Fitting a minibinder to a phage tail assembly protein

How does a small protein grip a set of helices on which greasy side chains lie close to charged ones? It has to cover the hydrophobic surface without stranding a charge away from water. That was the problem posed by this site on a phage tail assembly protein from Nitrobacteraceae. All structures and binding effects here were computed, and experiments might show something different.

The target sequence was: MTNQTTTFTPTEPIAYNDKTYPALTLHKMKAKDLVAADLVTGETRKSFAIIASMAGVPIGVVEDLDIDDFERLSEVAAPLMGKSARAAIKAAKEKTAE

The starting binder, of 84 residues, was: DELKEELQEFIEEVEDEDPELQLIVGALALQAGITPRNASVRRKARAFSKVPAPYRFIIIMALARRQKKNRRRIRRLAIRIFSQ

Modelled complex:
């Protein structure tokens, strides 16, 4: 169970703007992280912006992840994204009476 | 369109004993603007609608990670649907 920060390590370090990011450390989502989504256009880019804000890195770092690493990052990030995200994950485990 | 037709076909393939996949396809249906004929999938779509729109893609990709058989199919649909 994550309740503070979680560290994600991509398959290889990400080089961006003369810095190398060997790992991303994500905090629990805050309201300011949602504001980051308002600064970009496109539903996928909004998601990138939120994750980048949670990790304190430029959006380009997230955009440079290969898609397999992005899936792994998404798995780590989802529990940190509030009660509605955790409820959605929980609902995935419930068989619907029918 | 081709994406909506592919998603409808996928929804019809989902079994009652796979609640995670039901949620995934329900979430994709919500984003694509189609109403699933399967009642369980519709119920999962309604539950997913409570996730704020800006990070629905992240939740779907996180759930897709857990799907071995359908992972590529889910990833392709999600990228295409969310890129429209």
């Amino acid at each position: 169970m994550t309740n503070q920060t979680t560290t994600f390590t991509p398959t290889e370090p990400i080089a961006y703007n003369d810095k190398t990011y060997p790992a991303l450390t994500l905090h629990k989502m805050k309201a300011k992280d949602l504001v980051a989504a308002d600064l970009v256009t496109g539903e996928t880019r909004k998601s990138f912006a939120i994750i980048a804000s949670m990790a304190g890195v430029p959006i380009g770092v997230v955009e440079d992840l290969d898609i397999d690493d992005f899936e792994r990052l998404s798995e780590v990030a989802a529990p940190l994204m509030g009660k509605s995200a955790r409820a959605a994950i929980k609902a995935a485990k419930e068989k619907t009476a029918e | 369109d081709e994406l909506k037709e592919e998603l409808q076909e996928f929804i019809e393939e989902v079994e009652d004993e796979d609640p995670e996949l039901q949620l995934i396809v329900g979430a994709l249906a919500l984003q694509a603007g189609i109403t699933p004929r399967n009642a369980s999938v519709r119920r999962k779509a309604r539950a997913f609608s409570k996730v704020p729109a800006p990070y629905r893609f992240i939740i779907i990709m996180a759930l897709a990670r857990r799907q071995k058989k359908n992972r590529r199919r889910i990833r392709r649909l999600a990228i295409r649907i969310f890129s429209q």

The binder's fourth helix laid Tyr55, Phe57, Ile58 and Met61 against the target's hydrophobic residues, while Arg71 and Arg75 on its fifth helix paired with target Asp68 and Glu71. Each mutant was made from the best design so far, the template, and compared with it.

The first mutant had proline in place of Ile58, and predicted binding was essentially unchanged. Proline still touched target Ser47, Ile51 and Met81 but lost Ser74, and binder Tyr55 lost its hydrogen bonds. Proline usually strains a helix, so the contacts did not explain this tolerance.

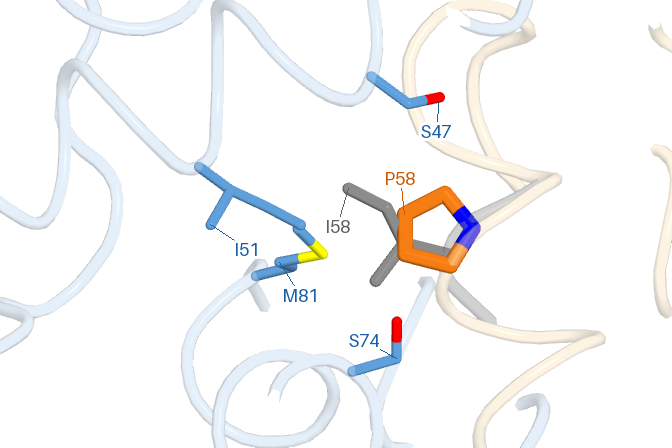
Proline (orange) in place of binder Ile58 (gray), with target Ser47, Ile51, Ser74 and Met81 in blue. Each close-up shows one of several predicted models, with close polar atoms joined by dashes; only those that persist from model to model count as bonds in the text.

With leucine in place of Glu20, valine in place of Lys44, serine in place of Phe57 and lysine in place of Arg71, predicted affinity decreased sharply. The original residues had supplied hydrogen bonds to the target backbone, aromatic packing and salt bridges. The mutant could not be placed reliably on the target, and no single mutation could be blamed.

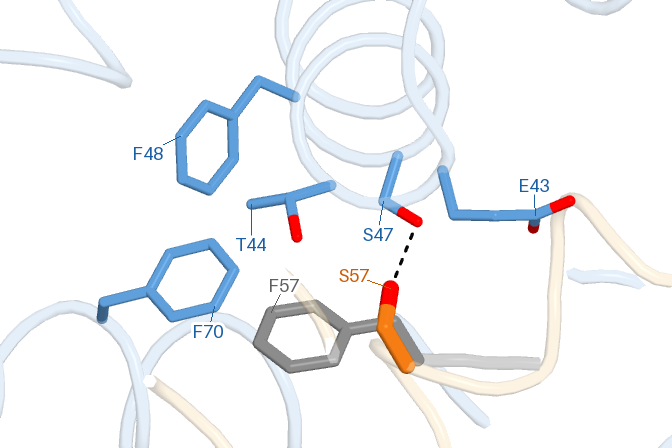
Serine in place of binder Phe57, with target Thr44, Ser47 and Phe70.

Serine in place of Asp1 and valine in place of Ile58 increased predicted affinity, and this mutant became the template. Position 1 made no lasting contact, while valine touched the same target residues as isoleucine: Ser47, Ile51, Ser74 and Met81. Being one carbon smaller, it may have fitted more comfortably.

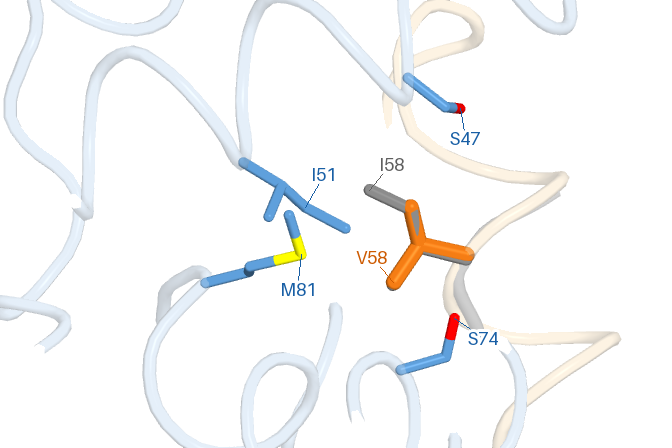
Valine in place of binder Ile58, with target Ser47, Ile51, Ser74 and Met81.

Histidine in place of Arg43 and asparagine in place of Arg71 left predicted binding about the same. Arg43, on the third helix, had only grazed the target's tail, where histidine now rested on Thr96. Asparagine traded the salt bridges for a hydrogen bond to target Glu71, suggesting that they contributed little.

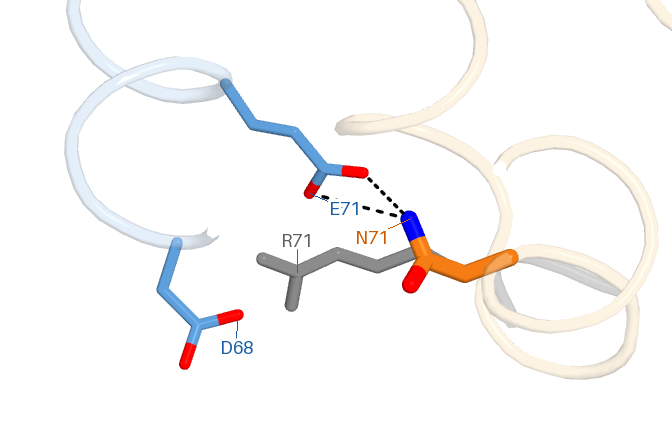
Asparagine in place of binder Arg71, with target Asp68 and Glu71.

Isoleucine in place of Val58, with valine in place of Ser83, was computed to be strongly unfavorable. Both positions kept their partners, but binder Lys44 and Tyr55 lost hydrogen bonds to the target backbone at Ala91 and Met81. The extra bulk at 58 may have shifted the helix, although Val83, brushing target Thr44, could have contributed.

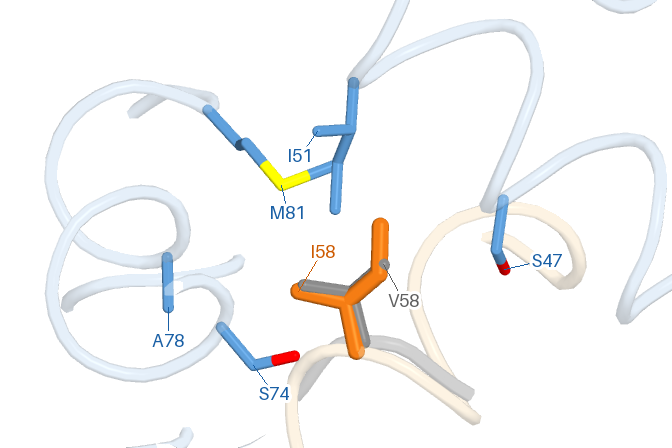
Isoleucine in place of binder Val58, with target Ser47, Ile51, Ser74 and Met81.

Isoleucine in place of Tyr55 improved predicted binding and was carried forward. It kept target Met29 and Met81 but gave up Leu34, Ile50 and a hydrogen bond to the Met81 backbone. Meanwhile, binder Ala53 settled against target Glu43, and binder Pro54 against Lys46 and Ser47. A smaller side chain perhaps let the start of the helix seat better.

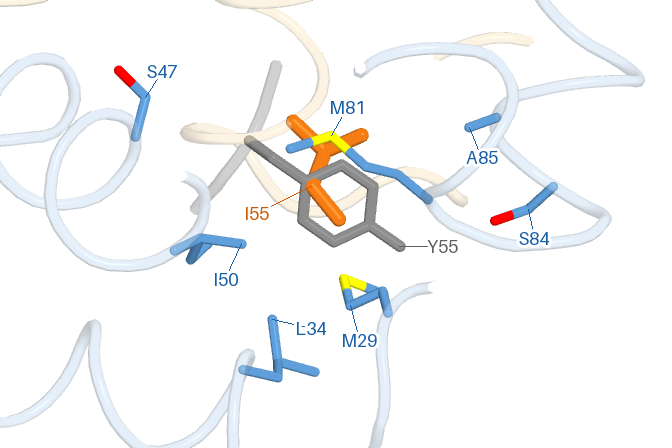
Isoleucine in place of binder Tyr55, with target Met29, Leu34, Ile50 and Met81.

Lysine in place of Arg37 was computed to be neutral. The mutation preserved the charge in a loop, and neither side chain held on to the target.

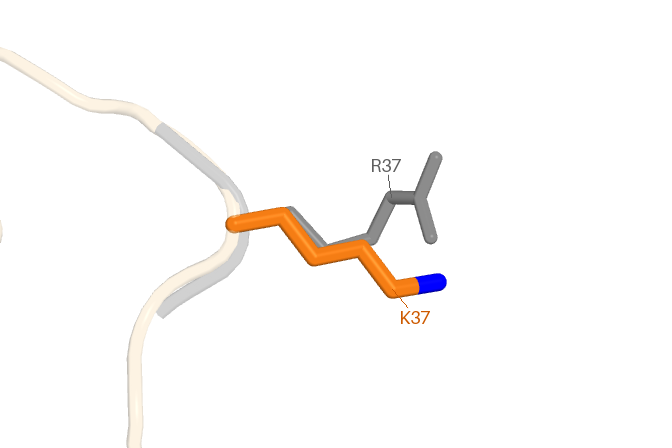
Lysine in place of binder Arg37, with no target residue near enough to show.

Another mutant combined histidine in place of Phe57, asparagine in place of Val58, glutamate in place of Ala64 and lysine in place of Arg71, and predicted binding was greatly reduced. His57 and Asn58 both hydrogen-bonded to target Ser47, which probably did not repay burying polar groups among hydrophobic ones. Glu64 also brought a negative charge near target Glu71, while Lys71 no longer paired with Asp68.

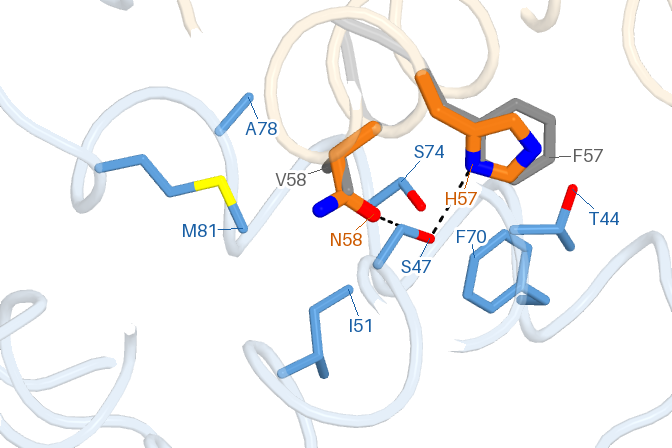
Asparagine in place of binder Val58 and histidine in place of Phe57, with target Ser47, Ile51, Phe70 and Met81.

Tryptophan in place of Glu20, tyrosine in place of Ser40, glutamine in place of Arg43 and asparagine in place of Pro54 were together expected to reduce affinity severely. Position 20 lost its backbone hydrogen bond to target Ala92, and positions 40 and 43 let go of Thr96. Asn54 gained hydrogen bonds to target Glu43 and Ser47, apparently too little to offset a looser hold on the tail or the loss of proline's rigidity.

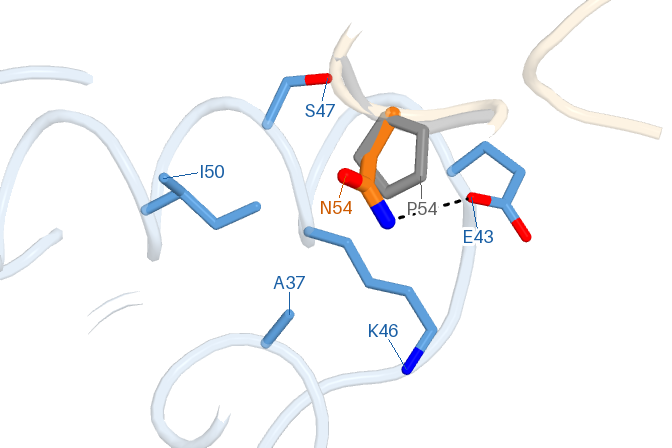
Asparagine in place of binder Pro54, with target Glu43, Lys46, Ser47 and Ile50.

With alanine in place of Phe57, predicted affinity decreased steeply. The ring had lain against target Thr44 and Phe70, and a methyl group reached neither. As the only mutation, it gave direct evidence that the modelled interface depended on this side chain.

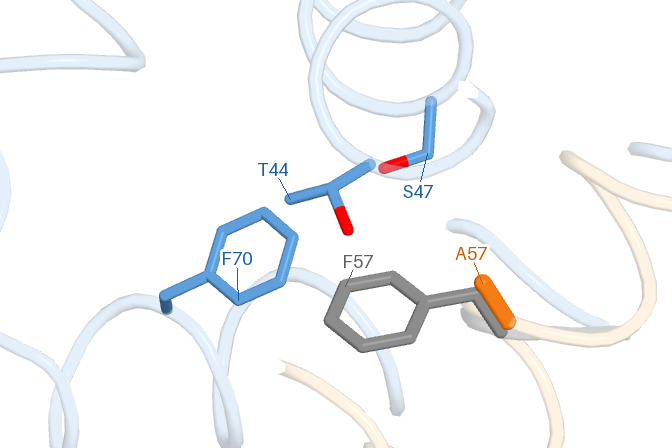
Alanine in place of binder Phe57, with target Thr44, Ser47 and Phe70.

Leucine in place of Phe57 and proline in place of Arg71 reduced predicted binding. Leucine kept target Thr44 but missed Phe70, and proline gave up the salt bridges. The loss was milder than with alanine, consistent with leucine partly filling the ring's space.

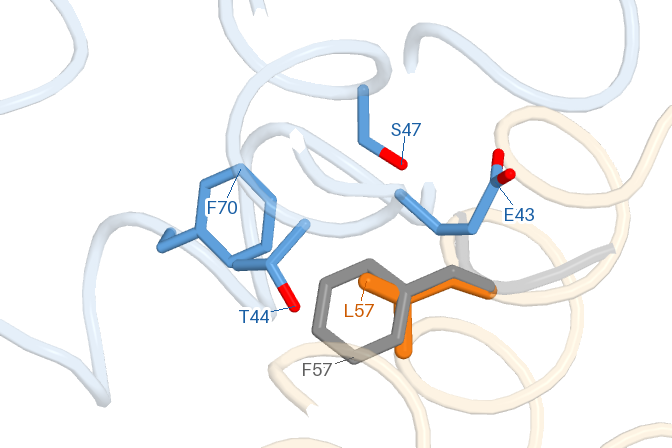
Leucine in place of binder Phe57, with target Thr44, Ser47 and Phe70.

Tyrosine in place of Arg75 and histidine in place of Phe82 were computed to be highly unfavorable as a pair. Tyrosine still lay on target Ile67 but could not form salt bridges with Asp68 and Glu71. Since histidine stayed against target Glu43 and gained backbone hydrogen bonds, the missing charge seemed the likelier cause.

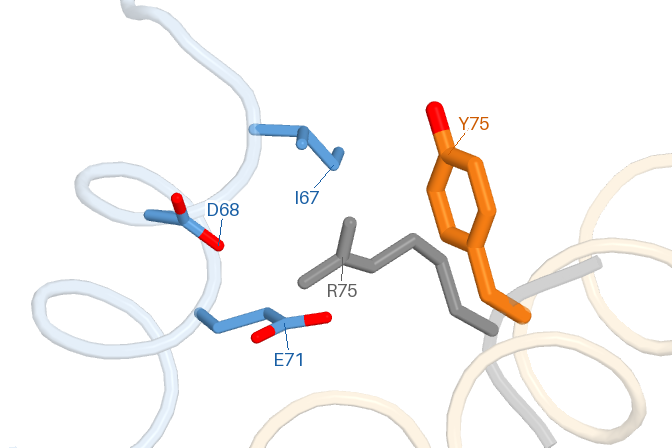
Tyrosine in place of binder Arg75, with target Ile67, Asp68 and Glu71.

With threonine in place of Glu20, phenylalanine in place of Leu23, valine in place of Ile55 and leucine in place of Ala64, predicted affinity hardly moved. On the second helix, Thr20 kept the backbone bond to target Ala92, and Phe23 spread onto Ala88 and Ala91. Leu64 leaned on target Glu71, but Val55 lost target Met29. Gains and losses may have cancelled.

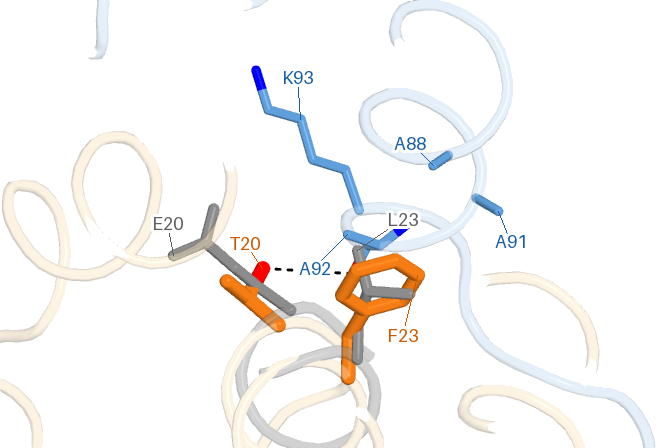
Phenylalanine in place of binder Leu23 and threonine in place of Glu20, with target Ala88, Ala91, Ala92 and Lys93.

Proline in place of Lys68 made no appreciable difference to predicted binding. Neither residue engaged the target, and the loop presumably accommodated proline's restricted backbone.

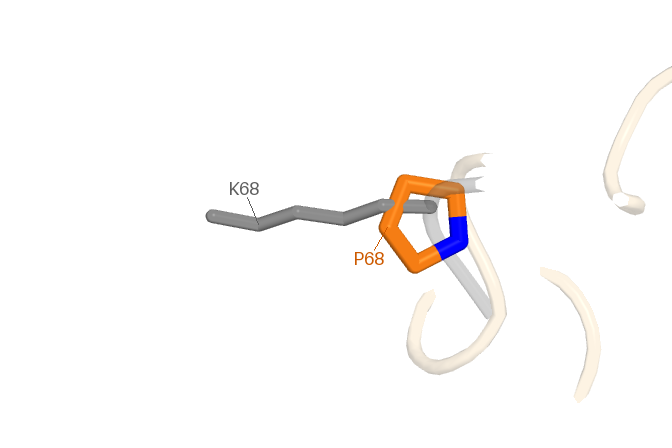
Proline in place of binder Lys68, with no target residue near enough to show.

Glycine in place of Ala27, valine in place of Ile34, isoleucine in place of Ala47 and lysine in place of Asn70 were together expected to enhance affinity, and all four entered the template. Only Ile47, on the third helix, reached the target, covering Ala91. Binder Lys44 joined it there, and binder Leu23 gained target Ala88. Better coverage of these alanines was a plausible cause, though no mutation was tested alone.

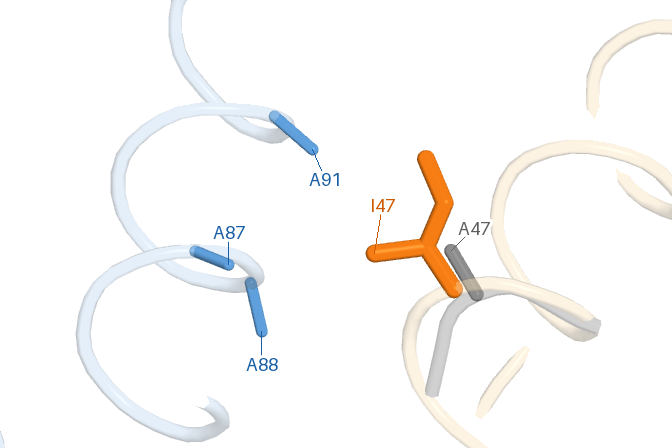
Isoleucine in place of binder Ala47, with target Ala87, Ala88 and Ala91.

Valine in place of Phe48, glutamate in place of Pro54, lysine in place of Arg66 and leucine in place of Phe82 greatly decreased predicted affinity. Valine fell short of target Ala88, and glutamate sat near the like charge of target Glu43. Either might have outweighed the new contacts of Lys66 with target Glu75 and of Leu82 with target Thr44 and Phe48.

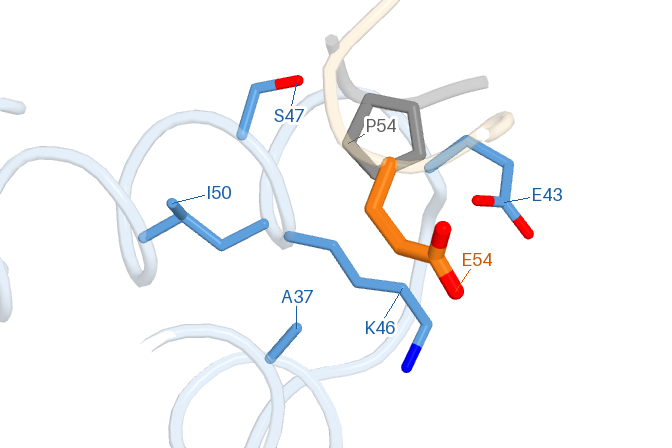
Glutamate in place of binder Pro54, with target Glu43, Lys46, Ser47 and Ile50.

Threonine in place of Arg71 left predicted binding practically unchanged. The salt bridges to target Asp68 and Glu71 disappeared, and threonine merely brushed the glutamate. They may have been dispensable because binder Arg75 served the same acids.

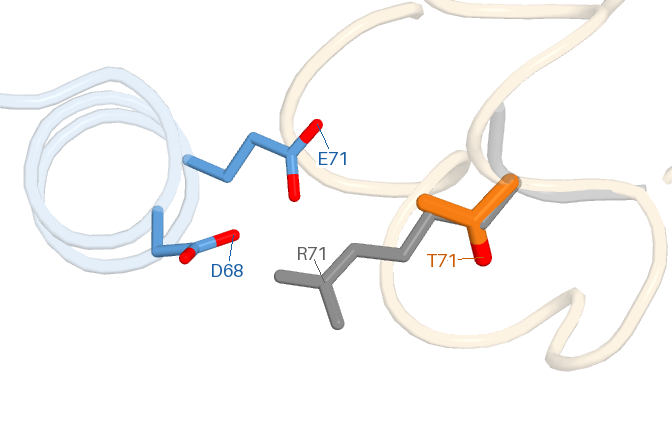
Threonine in place of binder Arg71, with target Asp68 and Glu71.

The best design overall therefore carried Ser1, Gly27, Val34, Ile47, Ile55, Val58 and Lys70. Its interface was modelled with confidence, and its predicted binding was greatly improved over the start.

Its sequence was: SELKEELQEFIEEVEDEDPELQLIVGGLALQAGVTPRNASVRRKARIFSKVPAPIRFVIIMALARRQKKKRRRIRRLAIRIFSQ

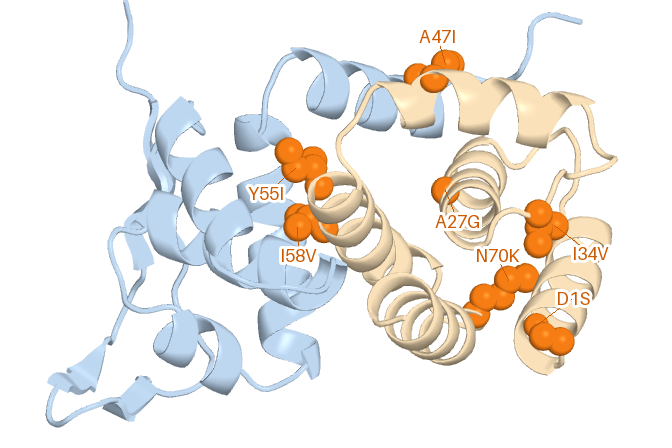
The final complex, with the target in pale blue, the binder in pale orange and the mutated side chains as orange spheres.

So what did this target want? The predictions favored a hydrophobic fourth helix with carefully sized side chains: a phenylalanine ring at 57 against target Thr44 and Phe70, a compact valine at 58 against Ile51 and Met81, and isoleucine rather than tyrosine at 55 against Met29 and Met81. On the weaker evidence of combined mutations, which also applied to Val58, they favored keeping binder Pro54, an arginine at 75 facing target Asp68 and Glu71, and sizeable nonpolar residues at 47 and 48 over target Ala91 and Ala88. Binder position 71 needed no charge. The changes to avoid, by these predictions, were shrinking Phe57, making the helix's hydrophobic face polar, and placing acids beside target Glu43 or Glu71.